The target is a protein adenylyltransferase.

Target sequence: MKKIDEIKKKLELHKEELKQRYCIKELGIFGSYVRGEERKDSDLDVLTEFEDGAKIGLLEFISVENYLSDLLGVKVDLVEKSALKPRIGRHILNEVVYL

Starting minibinder sequence: MKSLIIYVYAGGISKYVEPSPYVDVIVVPLEGSGGKEAKVLPGFPEDISPEEAYEIAKNEPVPTISLEKLLDILSKSKKVKVKIEEYEAR

Predicted structure:
Amino acid sequence: MKKIDEIKKKLELHKEELKQRYCIKELGIFGSYVRGEERKDSDLDVLTEFEDGAKIGLLEFISVENYLSDLLGVKVDLVEKSALKPRIGRHILNEVVYL
Amino acid sequence: MKSLIIYVYAGGISKYVEPSPYVDVIVVPLEGSGGKEAKVLPGFPEDISPEEAYEIAKNEPVPTISLEKLLDILSKSKKVKVKIEEYEAR
Repeated sequence: MKKIDEIKKKLELHKEELKQRYCIKELGIFGSYVRGEERKDSDLDVLTEFEDGAKIGLLEFISVENYLSDLLGVKVDLVEKSALKPRIGRHILNEVVYL
Repeated sequence: MKSLIIYVYAGGISKYVEPSPYVDVIVVPLEGSGGKEAKVLPGFPEDISPEEAYEIAKNEPVPTISLEKLLDILSKSKKVKVKIEEYEAR
């Protein structure tokens, strides 16, 4: 089983907990893991969107990132969809694989 | 009453996102049965004074976090920077 398939399976298994505990509305994977270009030390790029009306501060955002890293056994770089820079954001949205 | 006021800012540079301009403020009471839990104040567009942070934490219903969990979060991330000030209320 490919590494990305294992990651997707773990995220799907915990989807309800992530929604209930962290107000996560949507998750996607992008970057080297989606392109099959990841190295052993590559971060996993994860795109997230939080539920409408959720107030997620810096502390809680880092807490989610750490939780995902621990859950998946890989360093997660958590990226909020609404904060994407315009040019690179368009590229990310064209390649992202949503769960 | 002695407290630590911890200001949490976005640190580092991301190739994907602009860093948040908001600051989280954490109030850690150091006396009584304090020092095991901290109060987390919602993100502010600028620093609030230690006195204002203390008064909000005292007078409003705000989320709490264990000190152990707080330290774990802060020690594992390079995306934030902290400033710590002491505050003593009369």

All structures and binding outcomes here are computed predictions, not laboratory measurements.

## Mutant 1: Y22L

The binder's Tyr22, in a loop, only grazes the target's Leu58. Against the starting design, which is the first reference, is predicted binding with Y22L stronger or weaker?

Neither: it is about equal, and the swap is dropped. Leucine also just grazes Leu58, so this position probably contributes little.

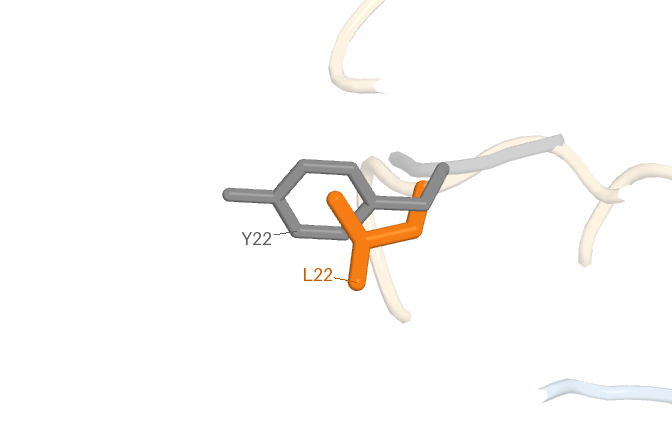
Y22L, with the old side chain gray and the new one orange; target residues, blue in close-ups, are too distant to appear here. Throughout, dashed lines are the polar contacts of just the one model drawn; only those that persist from model to model count as bonds in the text.

## Mutant 2: K76R

Lys76, in the binder's second helix, hardly reaches the target's Asn66. Does K76R give the target a stronger predicted partner than the reference?

Yes, and this mutant becomes the reference. Arg76 rests against Asn66 and forms a salt bridge with the target's Asp70. Both side chains are positive, so arginine's longer reach and broad guanidinium group likely make the difference.

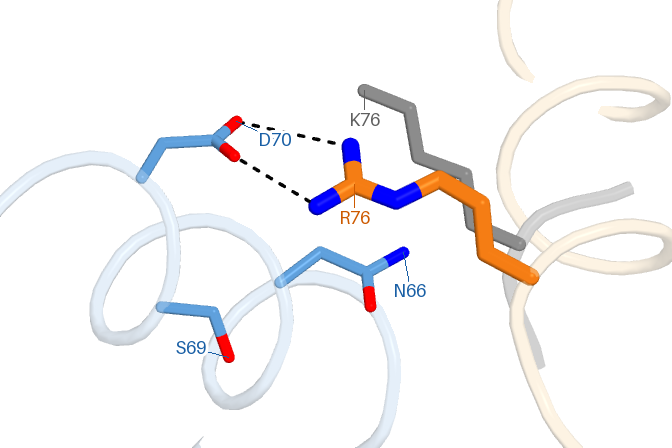
K76R beside the target's Asn66, Ser69 and Asp70.

## Mutant 3: D24P/D72E

Asp24, in the binder's second strand, lies against the target's Gly57 and Leu58 and hydrogen-bonds to the backbone of Leu58 and Leu59. Asp72, in the binder's second helix, skims the target's Asn66. After D24P/D72E, how well is the design expected to bind?

Probably less well, so neither swap is kept. Pro24 touches both leucines but makes neither hydrogen bond, while Glu72 stays marginal. The binder's Ile26 and Lys79 also lose packing. The missing hydrogen bonds are the likeliest cause, though the swaps are not tested separately.

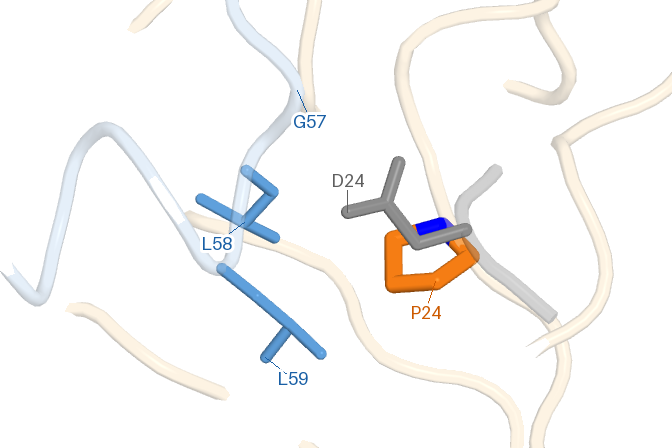
D24P beside the target's Gly57, Leu58 and Leu59.

## Mutant 4: Y22K/I26N

The binder's Tyr22 brushes the target's Leu58, and its second-strand Ile26 sits against the target's Leu59. Which word fits the predicted binding of Y22K/I26N, stronger or weaker?

Weaker, and the reference stands. Neither new residue keeps a steady target contact, and the binder's Leu74 replaces its Ile73 against Leu59. Polar asparagine may be a poor neighbor for that leucine, but Lys22 could share the blame.

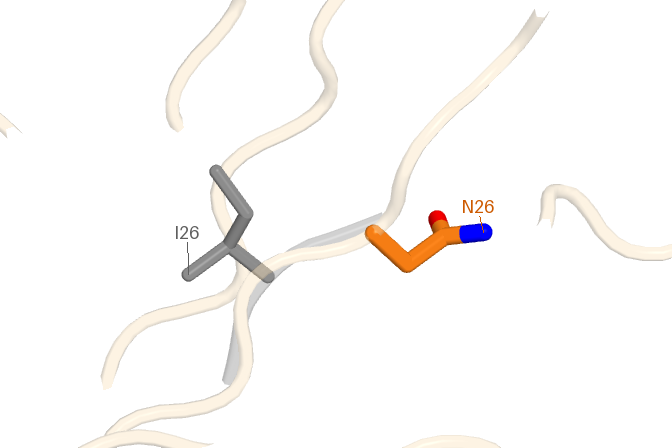
I26N, with the old binder laid onto the new pose and no target residue near enough to draw.

## Mutant 5: G43L/V80L

Gly43, in the binder's third strand, has no lasting target contact, while Val80, in its fifth, leans on the target's Ile62. Is G43L/V80L predicted to make a stronger partner than the reference?

Yes, and both swaps carry forward. Leu43 lies along the target's Lys55, Ile56 and Gly57, and Leu80 stays on Ile62. Covering fresh surface with Leu43 is a plausible source of the gain, but either leucine could be contributing.

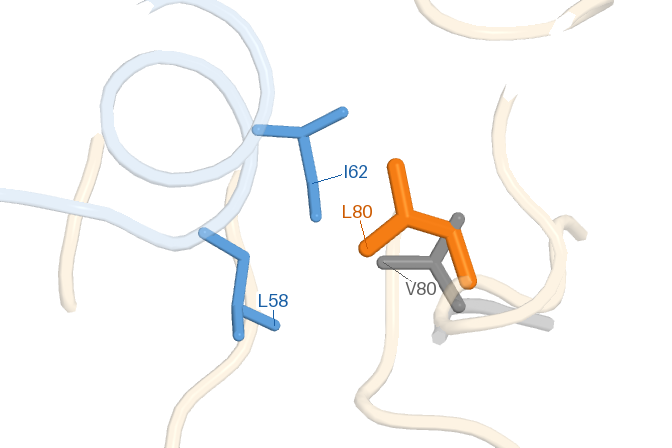
V80L beside the target's Leu58 and Ile62.

## Mutant 6: S14D/I26V

The binder's loop residue Ser14 makes a backbone hydrogen bond to the target's Lys85, and its Ile26 contacts the target's Leu59. How does modelled binding fare after S14D/I26V?

Probably better than before, making this the new reference. Asp14 keeps the backbone bond but sits near the target's like-charged Asp77, and Val26 scarcely reaches Leu59, so the direct contacts do not explain the gain.

Elsewhere in the binder, Val8 and Asp24 settle against Leu59, Pro42 gains a backbone hydrogen bond to the target's Lys55, and Val40 and Lys79 give up some packing. A subtle reseating may be responsible.

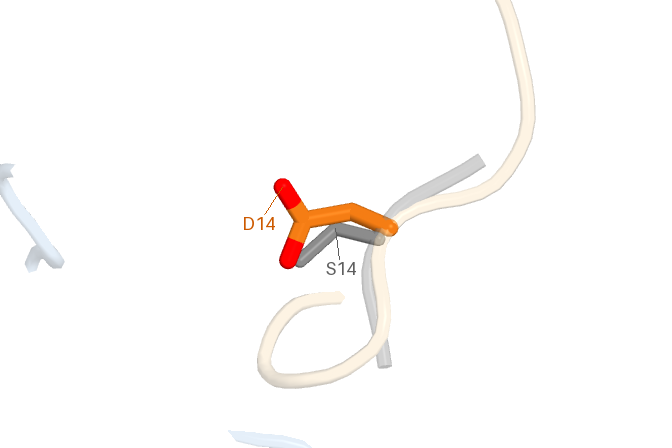
S14D, with no target residue near enough to draw.

## Mutant 7: V17L

Val17, in a binder loop, nestles against the target's Ala83 and Leu84. Stronger or weaker: which describes predicted binding with V17L?

Weaker, so valine stays. Leu17 touches the target's Val79 and Ala83 but leaves Leu84. The binder also loses its Pro42 hydrogen bond and some Asp24 packing. This spot seems to fit compact, beta-branched valine better than the longer leucine.

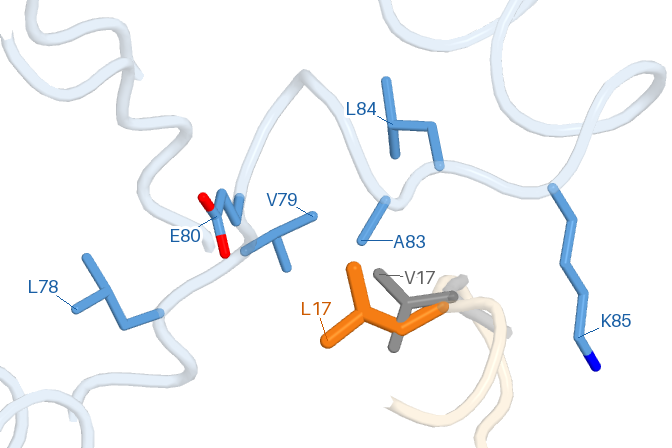
V17L among target residues including Val79, Ala83 and Leu84.

## Mutant 8: Y9M

Tyr9, in the binder's first strand, makes glancing contact with the target's Leu58. Does Y9M offer the target a stronger predicted partner?

No, an equivalent one, and the reference is unchanged. Met9 is just as peripheral. The binder's Leu80 picks up Leu58 and its Pro42 hydrogen bond disappears, which suggests that this bond is not decisive alone.

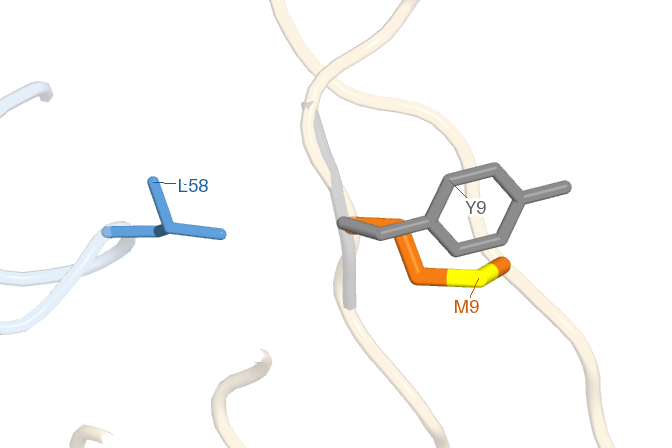
Y9M beside the target's Leu58.

## Mutant 9: K79A/L80V

The binder's loop residue Lys79 forms salt bridges with the target's Glu65 and Asp77 and hydrogen-bonds to the target backbone at Leu78. Both it and the adjacent Leu80 press on the target's Ile62. After K79A/L80V, how well is the design expected to bind?

Probably far less well, and both swaps are discarded. Ala79 holds none of those contacts, and Val80 only skims Ile62. Removing a positive charge from between two acidic groups probably costs most, although the smaller valine may add to the loss.

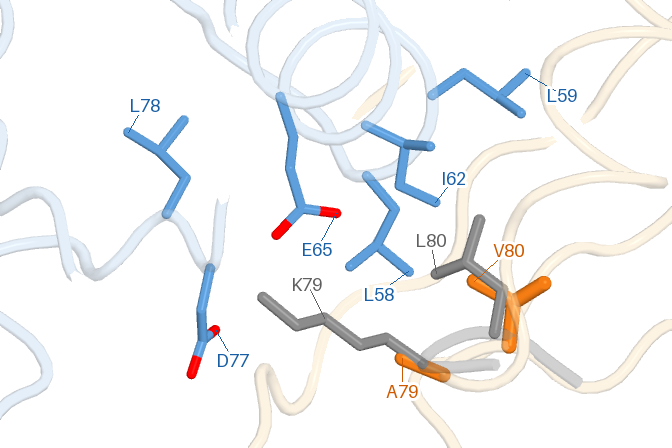
K79A/L80V with target residues including Ile62, Glu65, Asp77 and Leu78.

## Mutant 10: P42E

Pro42, in the binder's third strand, hydrogen-bonds through its backbone to the target's Lys55. Is the computed binding of P42E stronger or weaker?

Much weaker, so proline remains. Glu42 loses the bond and lies near the target's Glu60. Since Y9M loses the same bond harmlessly, charge repulsion or the loss of proline's rigidity is the likelier explanation.

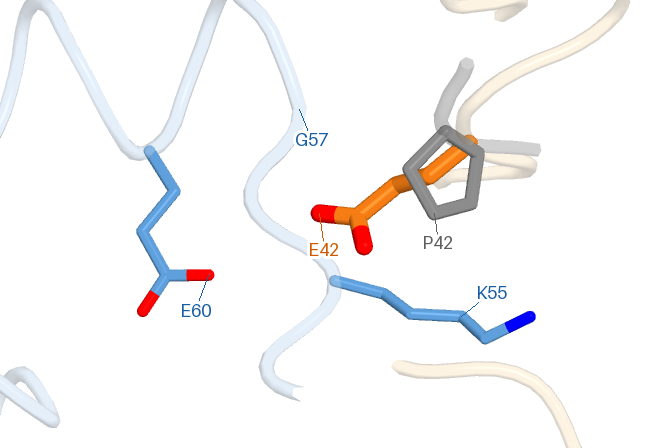
P42E beside the target's Lys55, Gly57 and Glu60.

## Mutant 11: I73L/K79R

Ile73, in the binder's second helix, covers the target's Leu59, Ile62 and Ser63. The binder's Lys79 engages the target's Ile62, Glu65, Asp77 and Leu78. Would I73L/K79R give the target a stronger predicted partner?

No, a weaker one, and the reference holds. Leu73 touches the same residues, but Arg79 retains only the Glu65 salt bridge. The binder's Lys69 also loses a hydrogen bond to Ser63, and its Ser77 leaves Ile62. Arginine's bulkier tip may not fit where lysine's does, though an effect of Leu73 cannot be excluded.

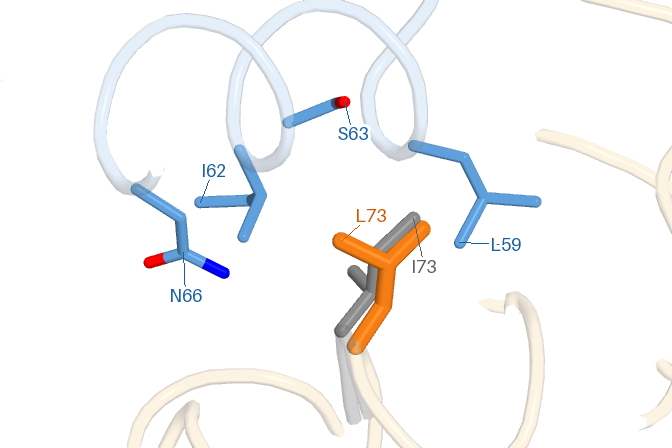
I73L beside the target's Leu59, Ile62, Ser63 and Asn66.

## Mutant 12: K15P/D24N

Lys15, in a binder loop, lightly touches the target's Asp77, Lys85 and Ile88. The binder's Asp24 lies along the target's Gly57 to Leu59, hydrogen-bonding to both leucine backbones. How does predicted binding look after K15P/D24N?

Probably far poorer, so neither swap is retained. Asn24 bonds only to Leu58. Pro15 takes over the Lys85 backbone bond from the binder's Asp14, and the binder's Tyr16 loses its contact with the target's Phe30 and its hydrogen bond to the target's Asp45.

Both swaps may hurt: proline could distort the loop, and a neutral amide accepts backbone hydrogen bonds less well than a carboxylate.

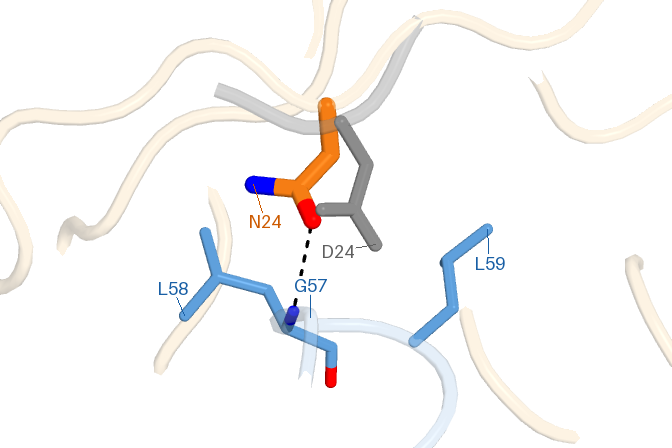
D24N beside the target's Gly57, Leu58 and Leu59.

## Mutant 13: R76K

The binder's helical Arg76 lies against the target's Asn66 and pairs with the target's Asp70. Which word suits predicted binding after R76K, stronger or weaker?

Weaker, so arginine is kept. Lys76 makes no salt bridge and hardly meets Asn66. This mirrors K76R and supports the idea that reach and shape matter here beyond charge.

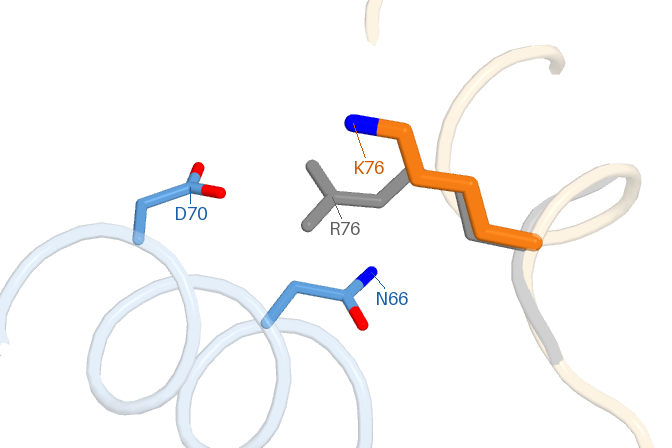
R76K beside the target's Asn66 and Asp70.

## Mutant 14: R76V/L80I

The binder's Arg76 engages the target's Asn66 and Asp70, while its Leu80 rests on the target's Ile62. With R76V/L80I, how well is the design expected to bind?

Probably much less well, and the reference stays. Val76 cannot form a salt bridge and only brushes Asn66, while Ile80 merely grazes the target's Leu58 and Ile62. Losing arginine likely explains part of the drop, and beta-branching at either position may deepen it.

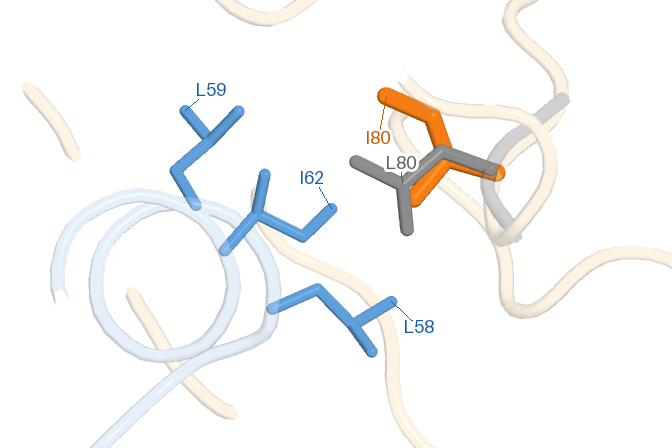
L80I beside the target's Leu58, Leu59 and Ile62.

## Mutant 15: Y22K/L43K

The binder's Tyr22 skims the target's Leu58, and its Leu43 spans the target's Lys55, Ile56 and Gly57. Does Y22K/L43K make a stronger predicted partner than the reference?

No, a weaker one, so it is set aside. Both lysines touch the same residues as their predecessors, leaving no obvious cause in the direct contacts. A positive Lys43 may be unwelcome beside Lys55, but Y22K also appears in the unsuccessful Y22K/I26N and could contribute.

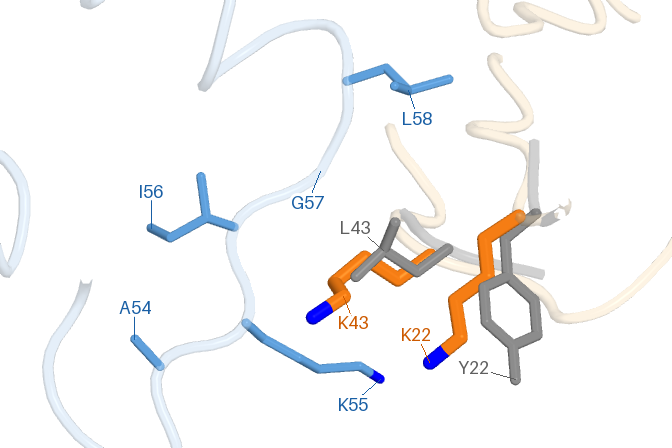
Y22K/L43K with the target's Ala54 through Leu58.

## Mutant 16: S20I/L80M

Ser20, in a binder loop, just reaches the target's Leu58, and the binder's Leu80 sits on the target's Ile62. Is modelled binding with S20I/L80M stronger or weaker?

Much weaker, and neither swap is adopted. Ile20 grazes the target's Ala83 and Met80 still meets Ile62, so the contacts do not account for so large a drop. Isoleucine might strain the loop, or flexible methionine might fit less snugly.

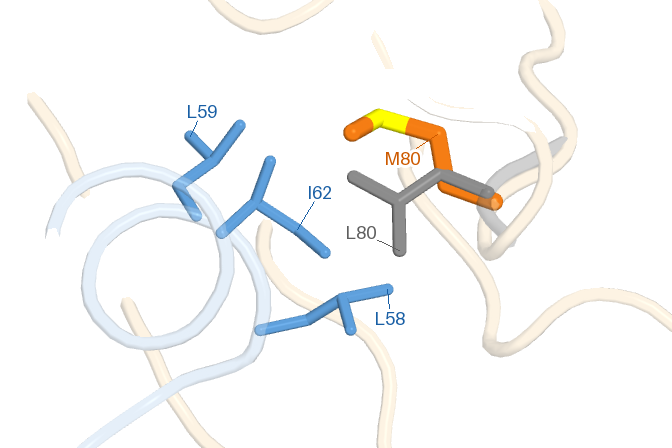
L80M beside the target's Leu58, Leu59 and Ile62.

## What the predictions favor

The best design is mutant 6, which carries S14D/I26V/G43L/K76R/V80L relative to the start. It is predicted to bind far better than the starting design, with a confidently modelled interface.

Final sequence: MKSLIIYVYAGGIDKYVEPSPYVDVVVVPLEGSGGKEAKVLPLFPEDISPEEAYEIAKNEPVPTISLEKLLDILSRSKKLKVKIEEYEAR

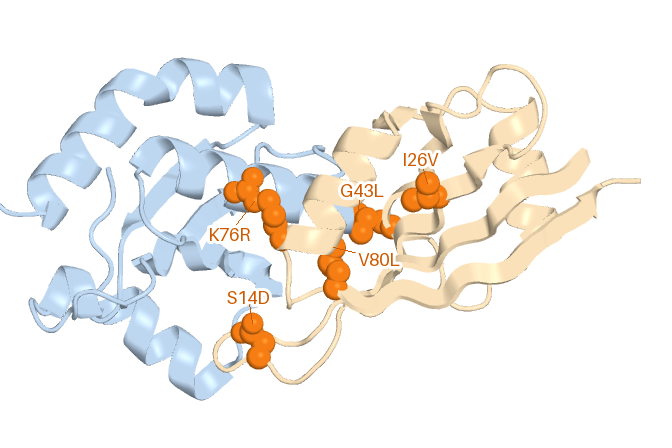
The final complex, with the target pale blue, the binder pale orange and side chains that differ from the start as orange spheres.

The predictions favor nonpolar cover for the target's Leu59 and Ile62, supplied by the binder's Val8, Leu70, Ile73 and Leu80, with Leu43 along the neighboring target loop. In the binder's own loop, aromatic Tyr16 contacts the target's Phe30, Val79, Ile88 and Ile92 and hydrogen-bonds to its Asp45 and Lys85, while compact Val17 suits the target's Ala83 and Leu84.

The favored polar anchors on the binder are Asp24 for the target's Leu58 and Leu59 backbone, Arg76 for its Asp70, and Lys79 for its Glu65, Asp77 and Leu78 backbone. Of these, only Arg76 is tested in isolation. Binder positions 9 and 22 tolerate the nonpolar replacements tried.

The predictions disfavor leucine at binder position 17, glutamate at 42 and lysine at 76. With less certainty, because the swaps come in pairs, they also argue against replacing Asp24, Lys79 or Leu80, and against polar side chains at 26 and 43.